Q: What does a binder do about a loop aspartate that the starting design already meets with two arginines? The target is a cytoplasmic protein from a candidate division WOR-3 bacterium, perhaps only one domain of it, and the binder is a nanobody.
Target: MKKVALFTFNTDPVAFAHALLNAIEMRAKGWDAKVVIEGDSVKFVSLLRNETKPFADVWRRARDTGAIDCVCKACARKAGVEPAAIEQDLMLCSEMNGHPSMARFMEQGYEVVVV
Starting nanobody: EVQLLESGGGLVQPGGSLRLSCAASGRTTRLLSSAWFRQAPGKERELVSEITRTGSISYADSVKGRFTISRDNSKNTLYLQMNSLKPEDTAVYYCNAVFRDDASNEDYWGQGTLVTVSS

Here is the predicted structure of the unmutated complex.
Amino acid sequence: MKKVALFTFNTDPVAFAHALLNAIEMRAKGWDAKVVIEGDSVKFVSLLRNETKPFADVWRRARDTGAIDCVCKACARKAGVEPAAIEQDLMLCSEMNGHPSMARFMEQGYEVVVV
Amino acid sequence: EVQLLESGGGLVQPGGSLRLSCAASGRTTRLLSSAWFRQAPGKERELVSEITRTGSISYADSVKGRFTISRDNSKNTLYLQMNSLKPEDTAVYYCNAVFRDDASNEDYWGQGTLVTVSS
């Protein structure tokens, strides 16, 4: 059973969507796959609520199956998307100077992948 | 700490039916998703069906129209009704649930229940 934490930073919507698609596939294989949303990619937490946007259905599936582990709190605050994260019942994490900790995942046996 | 226990597996002829149950116990607040997986000998574990906290359901293509997932929240029990069973459905079936705790989302797995479809 593999454990993977995908940290997203990329602001390209296709790159973000592929991180989600891979997490969904990994979870369908029974892997412990989690997505951590960071940097300017936090904008997608707000943007992909619009069901007419490309990849909105991929976002909804990843969110609603529990694949999204957390959204960076500091990044979400800076981008003004904290309310969107809270509305969608997403965790805001800040354990490393307001940001998620890759080390925490590594200590828990996750392979960390940056996208 | 959550414990998942599957039941309802057994030997059945092709075309038969079985109903699997998965009872959750322990601290079961904040369930995000529930799923059935299966693993045939020599193969990797695969998702069979999943139900989200909002009630959306998905099925693997190989079981659509034959299997039905459901959940009884009052009993903390997940079900899989398997109809029109085929030999290729033979596998150990595992219950999976994702719960949010204070720090992260946590995956829990049952020990599995064997389903054998054979003449």

A: That aspartate is the target's Asp89, numbering each chain sequentially. In the starting model, the binder's Arg30 (CDR1) and Arg100 (CDR3) both form salt bridges with it. Nearby, the binder's Asn105 hydrogen-bonds through its backbone to target Lys34 and Asp69, and through its side chain to the backbones of target Gly66 and Ile68. Everything here, structures and outcomes alike, is computed; none of it is an experimental finding.

Q: Take a mutant with four changes: alanine in place of Ser33, phenylalanine in place of Asp101, threonine in place of Ser104 and valine in place of Asn105. How does it compare with the starting design, the first incumbent?

A: It far underperforms in silico, so the incumbent stays. The model gives no placement it trusts, leaving no new contacts to read. Before the changes, Ser33 in CDR1 hydrogen-bonds to the backbone of target Thr65, and Asn105 in CDR3 makes the bonds just described. Valine's side chain can't hydrogen-bond, which may contribute, but four changes arrive together.

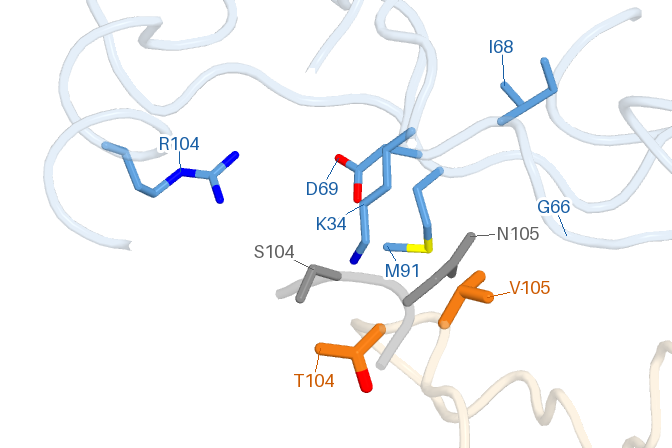
Valine in place of Asn105 and threonine in place of Ser104, near target Lys34, Gly66, Ile68, Asp69, Met91 and Arg104; the old side chains are gray, the new ones orange and the target's residues blue. The close-ups each come from a single predicted structure, whose polar contacts are dashed; a bond that most other predictions lack is treated as absent in the text.

Q: Next, tyrosine in place of Ser33, glutamate in place of Arg100 and threonine in place of Asp107?

A: This mutant underperforms in silico, and the incumbent stays. Arg100 holds target Asp89 by a salt bridge and a backbone hydrogen bond; Glu100 instead sits near it with the same negative charge, a likely source of repulsion. Thr107 also loses Asp107's salt bridge with target Arg27, while Tyr33 still packs against target Thr65. The share owed to each change is unknown.

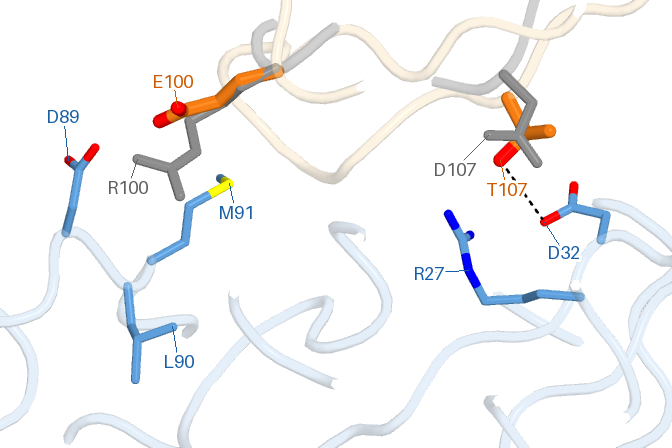
Glutamate in place of Arg100 and threonine in place of Asp107, with target Arg27, Asp32, Asp89, Leu90 and Met91.

Q: What about glutamate in place of Arg30, lysine in place of Arg53, phenylalanine in place of Ser104 and serine in place of Asp107?

A: The combination is predicted to be very harmful, so the incumbent is unchanged. No reliable pose comes out of the model. In the incumbent, Arg30 pairs with target Asp89, while Arg53 in CDR2 pairs with target Asp64 and hydrogen-bonds to the backbone of target Gln88. Glutamate at 30 would set negative charge against Asp89, a plausible part of the trouble, though not one this mutant isolates.

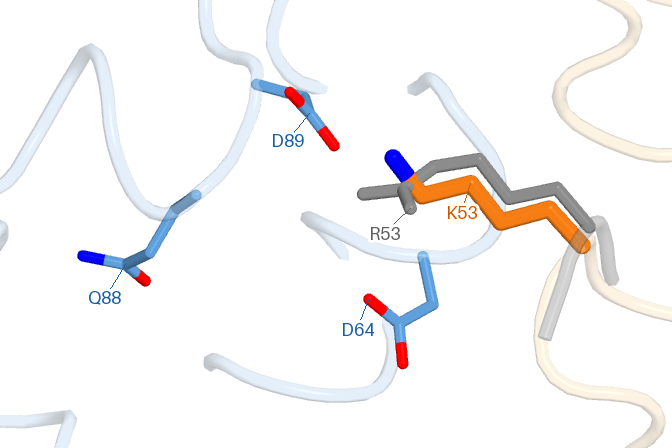
Lysine in place of Arg53, with target Asp64, Gln88 and Asp89.

Q: And glutamate in place of Ser33, valine in place of Ser104 and glycine in place of Asn105?

A: Again the mutant far underperforms in silico, and the incumbent holds. Its position on the target can't be modelled with confidence. Ser104 has only light contact with target Lys34, Asp69 and Met91, whereas Asn105 is a hub of hydrogen bonds. Glycine has no side chain to reach the backbones of target Gly66 and Ile68, so its loss may matter, but the three changes can't be separated.

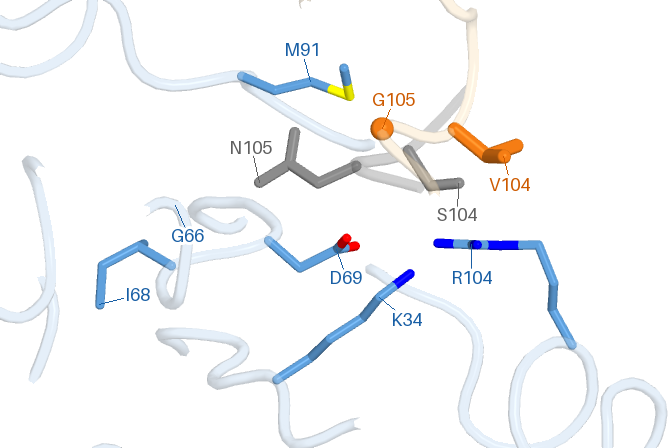
Glycine in place of Asn105 and valine in place of Ser104, laid onto the earlier design's pose, with target Lys34, Gly66, Ile68, Asp69, Met91 and Arg104.

Q: Suppose only two changes are made: glycine in place of Ser33 and valine in place of Ala103?

A: Even this smaller set is predicted to be severely harmful; the incumbent remains. The model can't settle on an interface. Ser33 packs against target Thr65, and Ala103 in CDR3 only brushes target Met91 and Arg104. Glycine leaves no side chain to pack on Thr65, one possible reason, but valine's part is unknown.

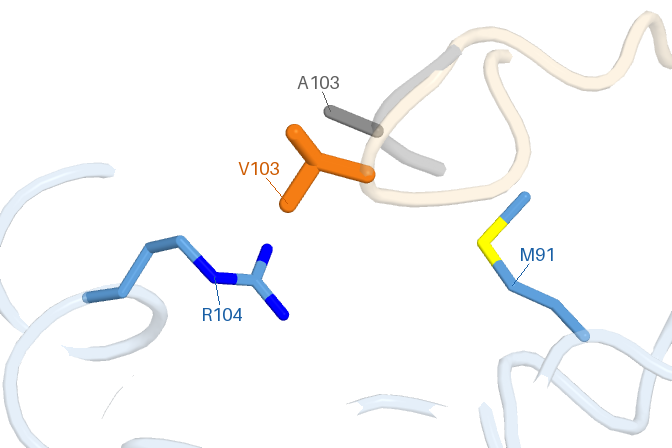
Valine in place of Ala103, with target Met91 and Arg104.

Q: How does a mutant with serine in place of Leu32, asparagine in place of Glu50, tyrosine in place of Asp102 and methionine in place of Asn105 do?

A: It falls far behind the incumbent in silico and isn't carried forward. No dependable contacts can be read from its model. Leu32 in CDR1 normally packs against target Gly66, and Glu50 in CDR2 against target Thr65. Serine is smaller and more polar than leucine, so it probably packs less well, but the other three changes, including the one at Asn105, are equally open to blame.

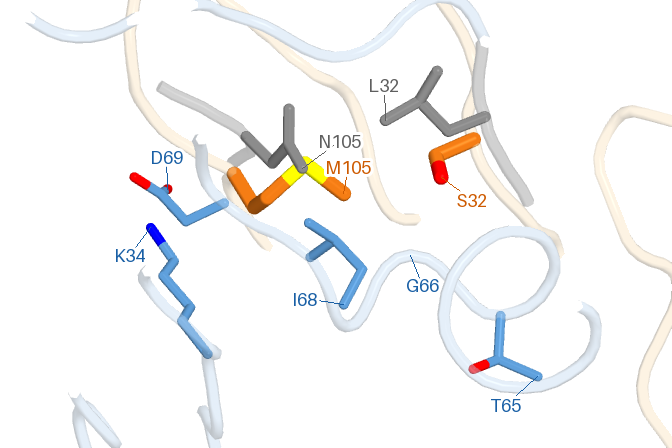
Methionine in place of Asn105 and serine in place of Leu32, with target Lys34, Thr65, Gly66, Ile68 and Asp69.

Q: Then threonine in place of Glu50, histidine in place of Thr54, tyrosine in place of Arg100 and histidine in place of Asp107?

A: This one is predicted to be very harmful, and the incumbent stands. The modelled interface is too uncertain to interpret. Arg100's salt bridge with target Asp89 is the clearest thing at risk: tyrosine is neutral and can't replace it. That is an inference, since Thr54, which lightly touches target Asp64, and two other positions change as well.

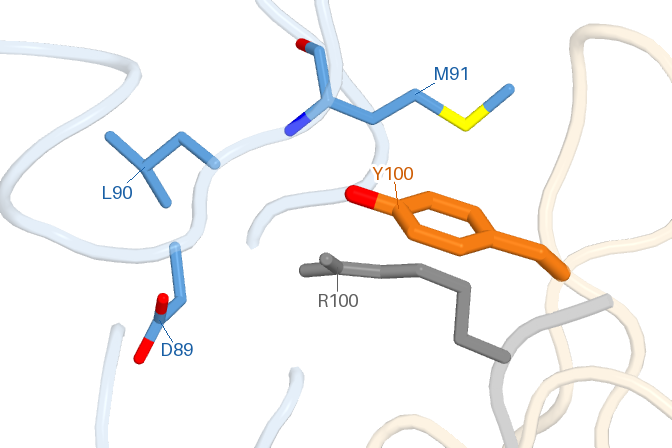
Tyrosine in place of Arg100, with target Asp89, Leu90 and Met91.

Q: Now arginine in place of Thr54 and leucine in place of Asp107?

A: This mutant outperforms the incumbent by a wide margin in silico and becomes the new incumbent. Arg54, in CDR2, forms a salt bridge with target Asp64, though it also sits near target Arg63. At 107, aspartate gives up its salt bridge with target Arg27, but it also leaves the neighborhood of target Asp32, where its charge is unfavorable; Leu107 packs against Asp32 instead. Better-matched charge is the likely theme, with credit shared between the two changes. Arg53 now pairs with target Asp89 rather than Asp64.

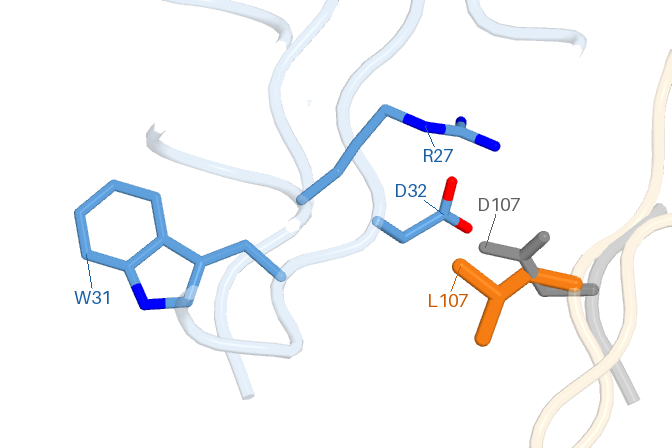
Leucine in place of Asp107, with target Arg27, Trp31 and Asp32.

Q: From that incumbent, what happens with lysine in place of Arg30, alanine in place of Ser33, histidine in place of Arg53 and tyrosine in place of Asn105?

A: The result far underperforms in silico, so the incumbent keeps its place. Once more the model offers no trustworthy pose. Arg30 has no steady contact in this incumbent, but Arg53 pairs with target Asp89 and Asn105 keeps its full set of hydrogen bonds. Tyrosine is much bulkier than asparagine and may not fit there, although the mutant doesn't isolate that effect.

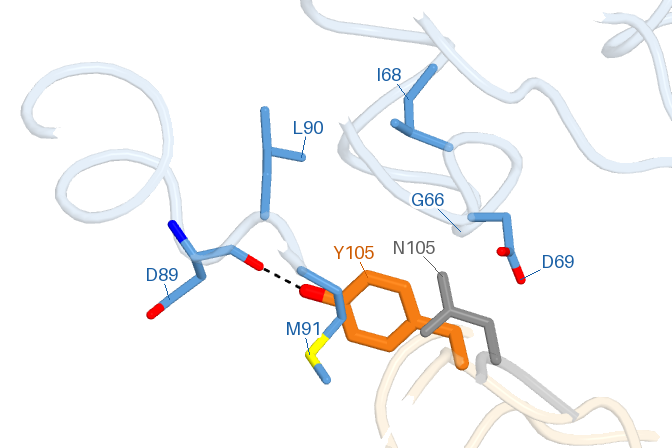
Tyrosine in place of Asn105, with target Gly66, Ile68, Asp69, Asp89, Leu90 and Met91.

Q: And arginine in place of Glu50, isoleucine in place of Ala103 and lysine in place of Ser104?

A: Together they underperform in silico, and the incumbent stays. Glu50 packs on target Thr65; Arg50 makes only loose contact there and with target Arg27, Ala28 and Asp64. Its positive charge near Arg27 may be unwelcome. Ile103 and Lys104 both just graze target Met91, and Asn105 loses its backbone hydrogen bond to target Asp69. No single change can be blamed.

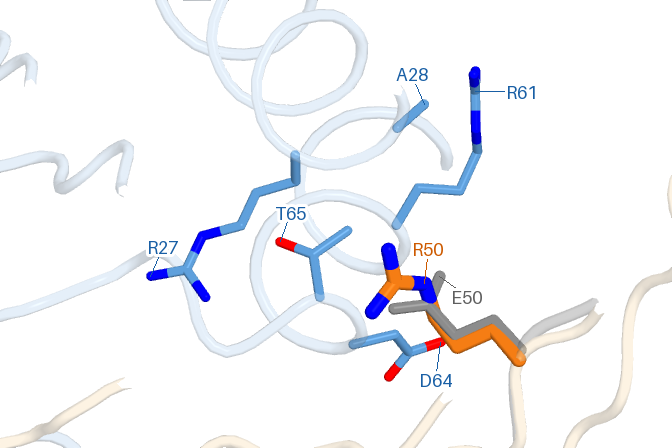
Arginine in place of Glu50, with target Arg27, Ala28, Arg61, Asp64 and Thr65.

Q: Does a larger aromatic suit CDR1? Consider tryptophan in place of Leu32, with glutamate in place of Asp102 and leucine in place of Ala103.

A: The mutant is predicted to be very harmful, and the incumbent remains. Yet Trp32 gains contacts: it packs on target Gly66 and Asp89 and hydrogen-bonds to the backbones of target Arg63 and Asp64. Meanwhile Arg54 loses its salt bridge with Asp64, and Arg100 loses its own with Asp89. Tryptophan's bulk may disturb those pairings, but the other two changes could contribute.

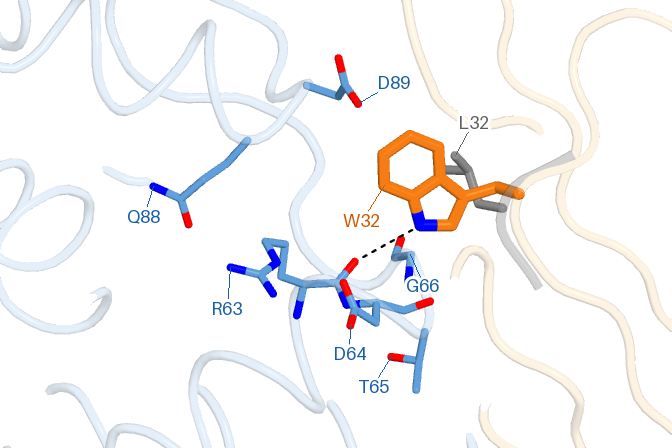
Tryptophan in place of Leu32, with target Arg63, Asp64, Thr65, Gly66, Gln88 and Asp89.

Q: What of tryptophan in place of Ala103, isoleucine in place of Ser104 and aspartate in place of Asn105?

A: It far underperforms in silico, leaving the incumbent as it is. The model finds no convincing way to dock it. Aspartate is close to asparagine in size but carries a negative charge, which may sit badly beside target Asp69. The two bulky neighbors, replacing residues with only light contacts, could be just as responsible.

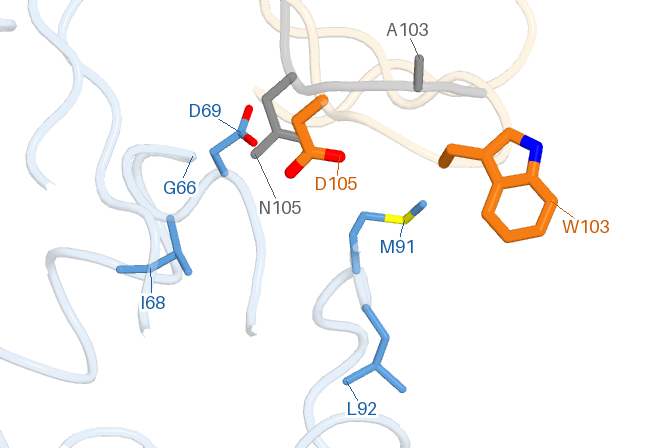
Aspartate in place of Asn105 and tryptophan in place of Ala103, with target Gly66, Ile68, Asp69, Met91 and Leu92.

Q: Next come serine in place of Thr29, phenylalanine in place of Leu32, alanine in place of Ser33 and arginine in place of Ala103. What is the prediction?

A: This mutant outperforms in silico, and all four changes pass into the new incumbent. Phe32 packs on target Thr65 as well as Gly66, where leucine meets only Gly66; its larger aromatic face is a reasonable explanation. Ala33 loses serine's hydrogen bond to the Thr65 backbone but still packs there. Ser29 has no steady contact, and Arg103 only grazes target Met91. The gain belongs to the set.

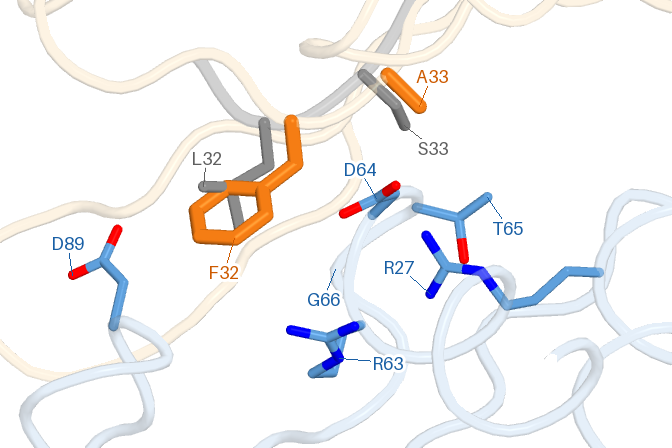
Phenylalanine in place of Leu32 and alanine in place of Ser33, with target Arg27, Arg63, Asp64, Thr65, Gly66 and Asp89.

Q: Against this incumbent, how do arginine in place of Ser56 and glycine in place of Ser104 fare?

A: The pair is predicted to be harmless: performance is about level, and the incumbent isn't replaced. Arg56, in CDR2, comes near target Arg60, a like charge. Gly104 still lightly touches target Asp69 and Met91 but not Lys34. Asn105 regains its backbone hydrogen bond to Asp69, while Phe32 stops packing on Thr65. These small gains and losses may roughly cancel.

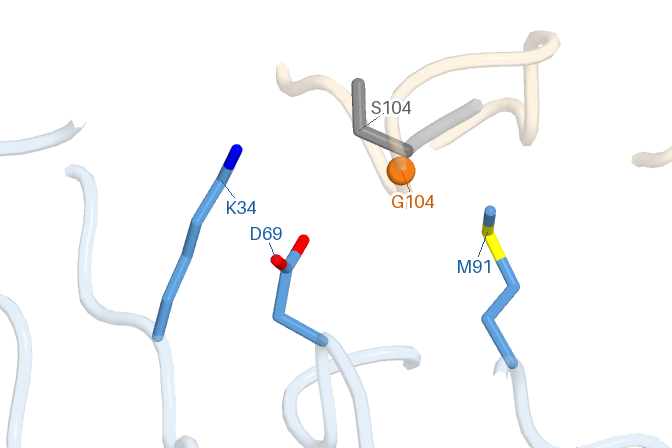
Glycine in place of Ser104, with target Lys34, Asp69 and Met91.

Q: And leucine in place of Glu50 with isoleucine in place of Leu107?

A: Also harmless by prediction, with no meaningful difference, so the incumbent stays. Ile107 packs on target Asp32 just as Leu107 does, as expected of two greasy side chains of similar size. Leu50 packs on target Thr65, which Glu50 only skims in this incumbent, but that extra contact brings no predicted benefit.

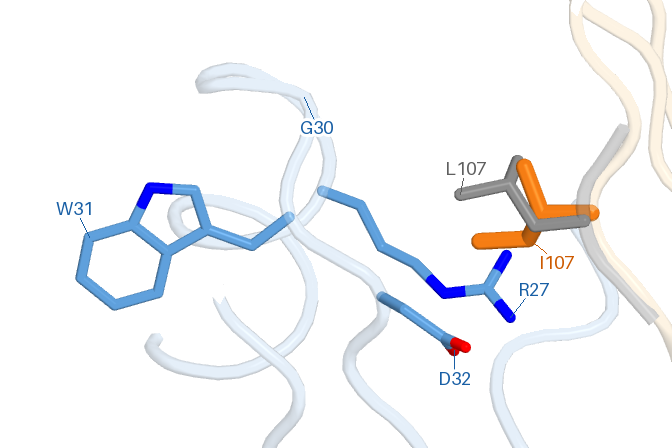
Isoleucine in place of Leu107, with target Arg27, Gly30, Trp31 and Asp32.

Q: What about tryptophan in place of both Ser56 and Arg100?

A: The double change is predicted to be very harmful, and the incumbent stands. Trp100 still packs on target Met91 but loses Arg100's salt bridge and hydrogen bond with target Asp89. A neutral side chain can't supply that pairing, the likeliest reason. Arg53 also lets go of Asp89. Trp56 merely grazes target Arg60, though its share of the harm remains open.

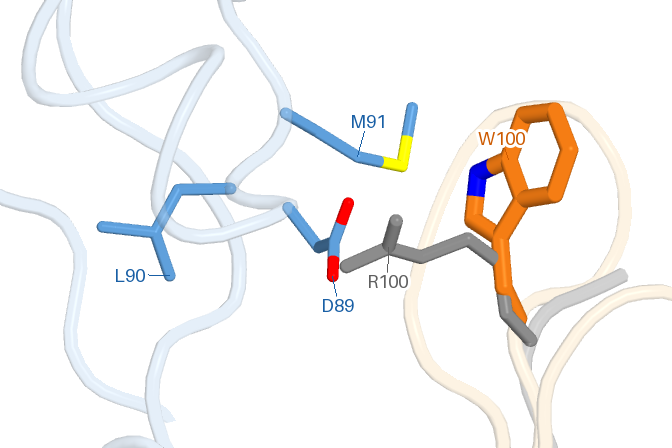
Tryptophan in place of Arg100, with target Asp89, Leu90 and Met91.

Q: Then asparagine in place of Thr52, tyrosine in place of Phe99 and glutamate in place of Asp102?

A: The mutant performs about the same in silico, so the incumbent is kept. Asn52 packs on target Asp64 as Thr52 does, position 99 has no steady contact either way, and Glu102 touches target Met91 as lightly as Asp102. With contacts so little altered, a level result is unsurprising.

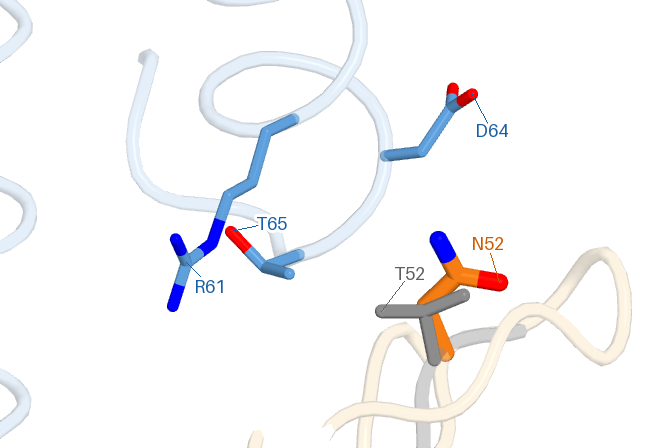
Asparagine in place of Thr52, with target Arg61, Asp64 and Thr65.

Q: Consider threonine in place of Val98, glycine in place of Asp101 and glycine in place of Ser104.

A: These changes are predicted to be helpful together: the mutant outperforms and becomes the new incumbent. Val98, in CDR3, only skims the target, whereas Thr98 packs on target Gly66 and hydrogen-bonds to target Arg27. Threonine's polar group allows that bond, a likely contributor. Gly101 and Gly104 make only light contacts, and their shares aren't isolated. Arg53 also gains packing and a backbone-to-backbone hydrogen bond with target Asp64.

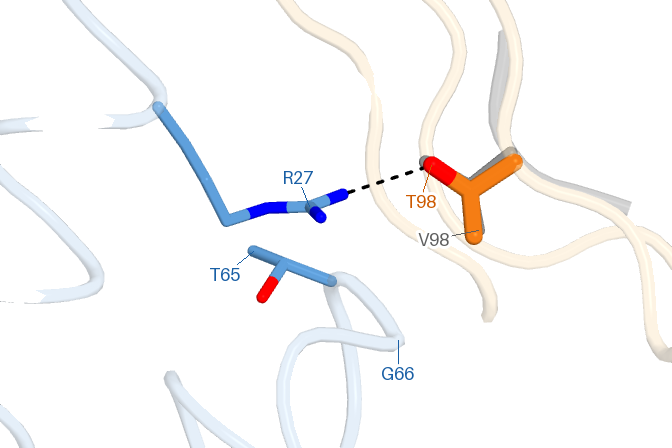
Threonine in place of Val98, with target Arg27, Thr65 and Gly66.

Q: From here, how do leucine in place of Asp102, tyrosine in place of Gly104 and serine in place of Asn105 do?

A: They far underperform in silico, and the incumbent holds. Tyr104 packs on target Arg104, but Ser105 keeps only the backbone hydrogen bond to target Lys34, losing those to Asp69, Gly66 and Ile68. Serine is polar but shorter than asparagine, which may explain the lost side-chain bonds. Leu102 touches target Met91 no more firmly than before. The three effects remain entangled.

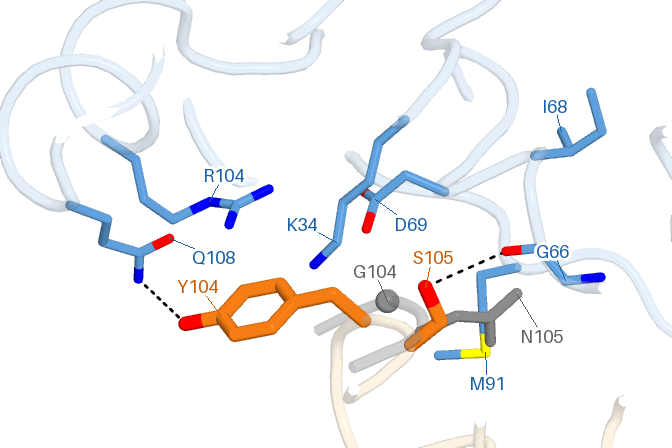
Serine in place of Asn105 and tyrosine in place of Gly104, with target Lys34, Gly66, Ile68, Asp69, Met91 and Arg104, plus Gln108.

Q: Which design stands as the overall best?

A: The incumbent carrying Thr98, Gly101 and Gly104, along with the six changes inherited from earlier mutants. It far outperforms the starting design in silico, and its interface is modelled with confidence.
Best design: EVQLLESGGGLVQPGGSLRLSCAASGRTSRLFASAWFRQAPGKERELVSEITRRGSISYADSVKGRFTISRDNSKNTLYLQMNSLKPEDTAVYYCNATFRGDRGNELYWGQGTLVTVSS

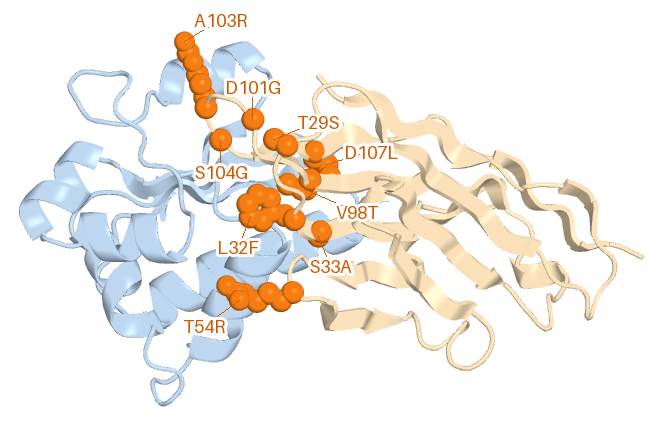
The whole final complex, with the target in pale blue, the binder in pale orange and the side chains that differ from the start as orange spheres.

Q: What, then, does this target want from a binder?

A: The predictions favor arginines facing its acidic residues. In the final model, Arg30, Arg53 and Arg100 pair with target Asp89, and Arg54 with target Asp64. Every replacement tried at 30, 53 or 100 sits in a losing mutant, though always in company. Asn105 looks just as important: valine, glycine, methionine, tyrosine, aspartate and serine all appear in mutants that fall far behind, but never alone.

Beside target Asp32, position 107 favors a greasy leucine or isoleucine over the original aspartate. Position 32 favors phenylalanine; serine and tryptophan occur only in losing sets. Alanine is acceptable at 33 in the best design, despite appearing in two failures, and threonine at 98 adds a bond to target Arg27.

At 103, arginine pairs with target Glu95 in the final model, while valine, isoleucine, leucine and tryptophan all appear in losing sets. At 104, glycine is tolerated, and larger residues do poorly in every combination tried. Positions 50 and 52 accept some substitution: leucine and asparagine, respectively, leave performance level in their pairings.

The predictions therefore advise against negative charge facing Asp89, bulk at 104 and the loss of Asn105. Since most changes travel in groups, these are leanings to test one at a time, and whether the nanobody really binds is unknown.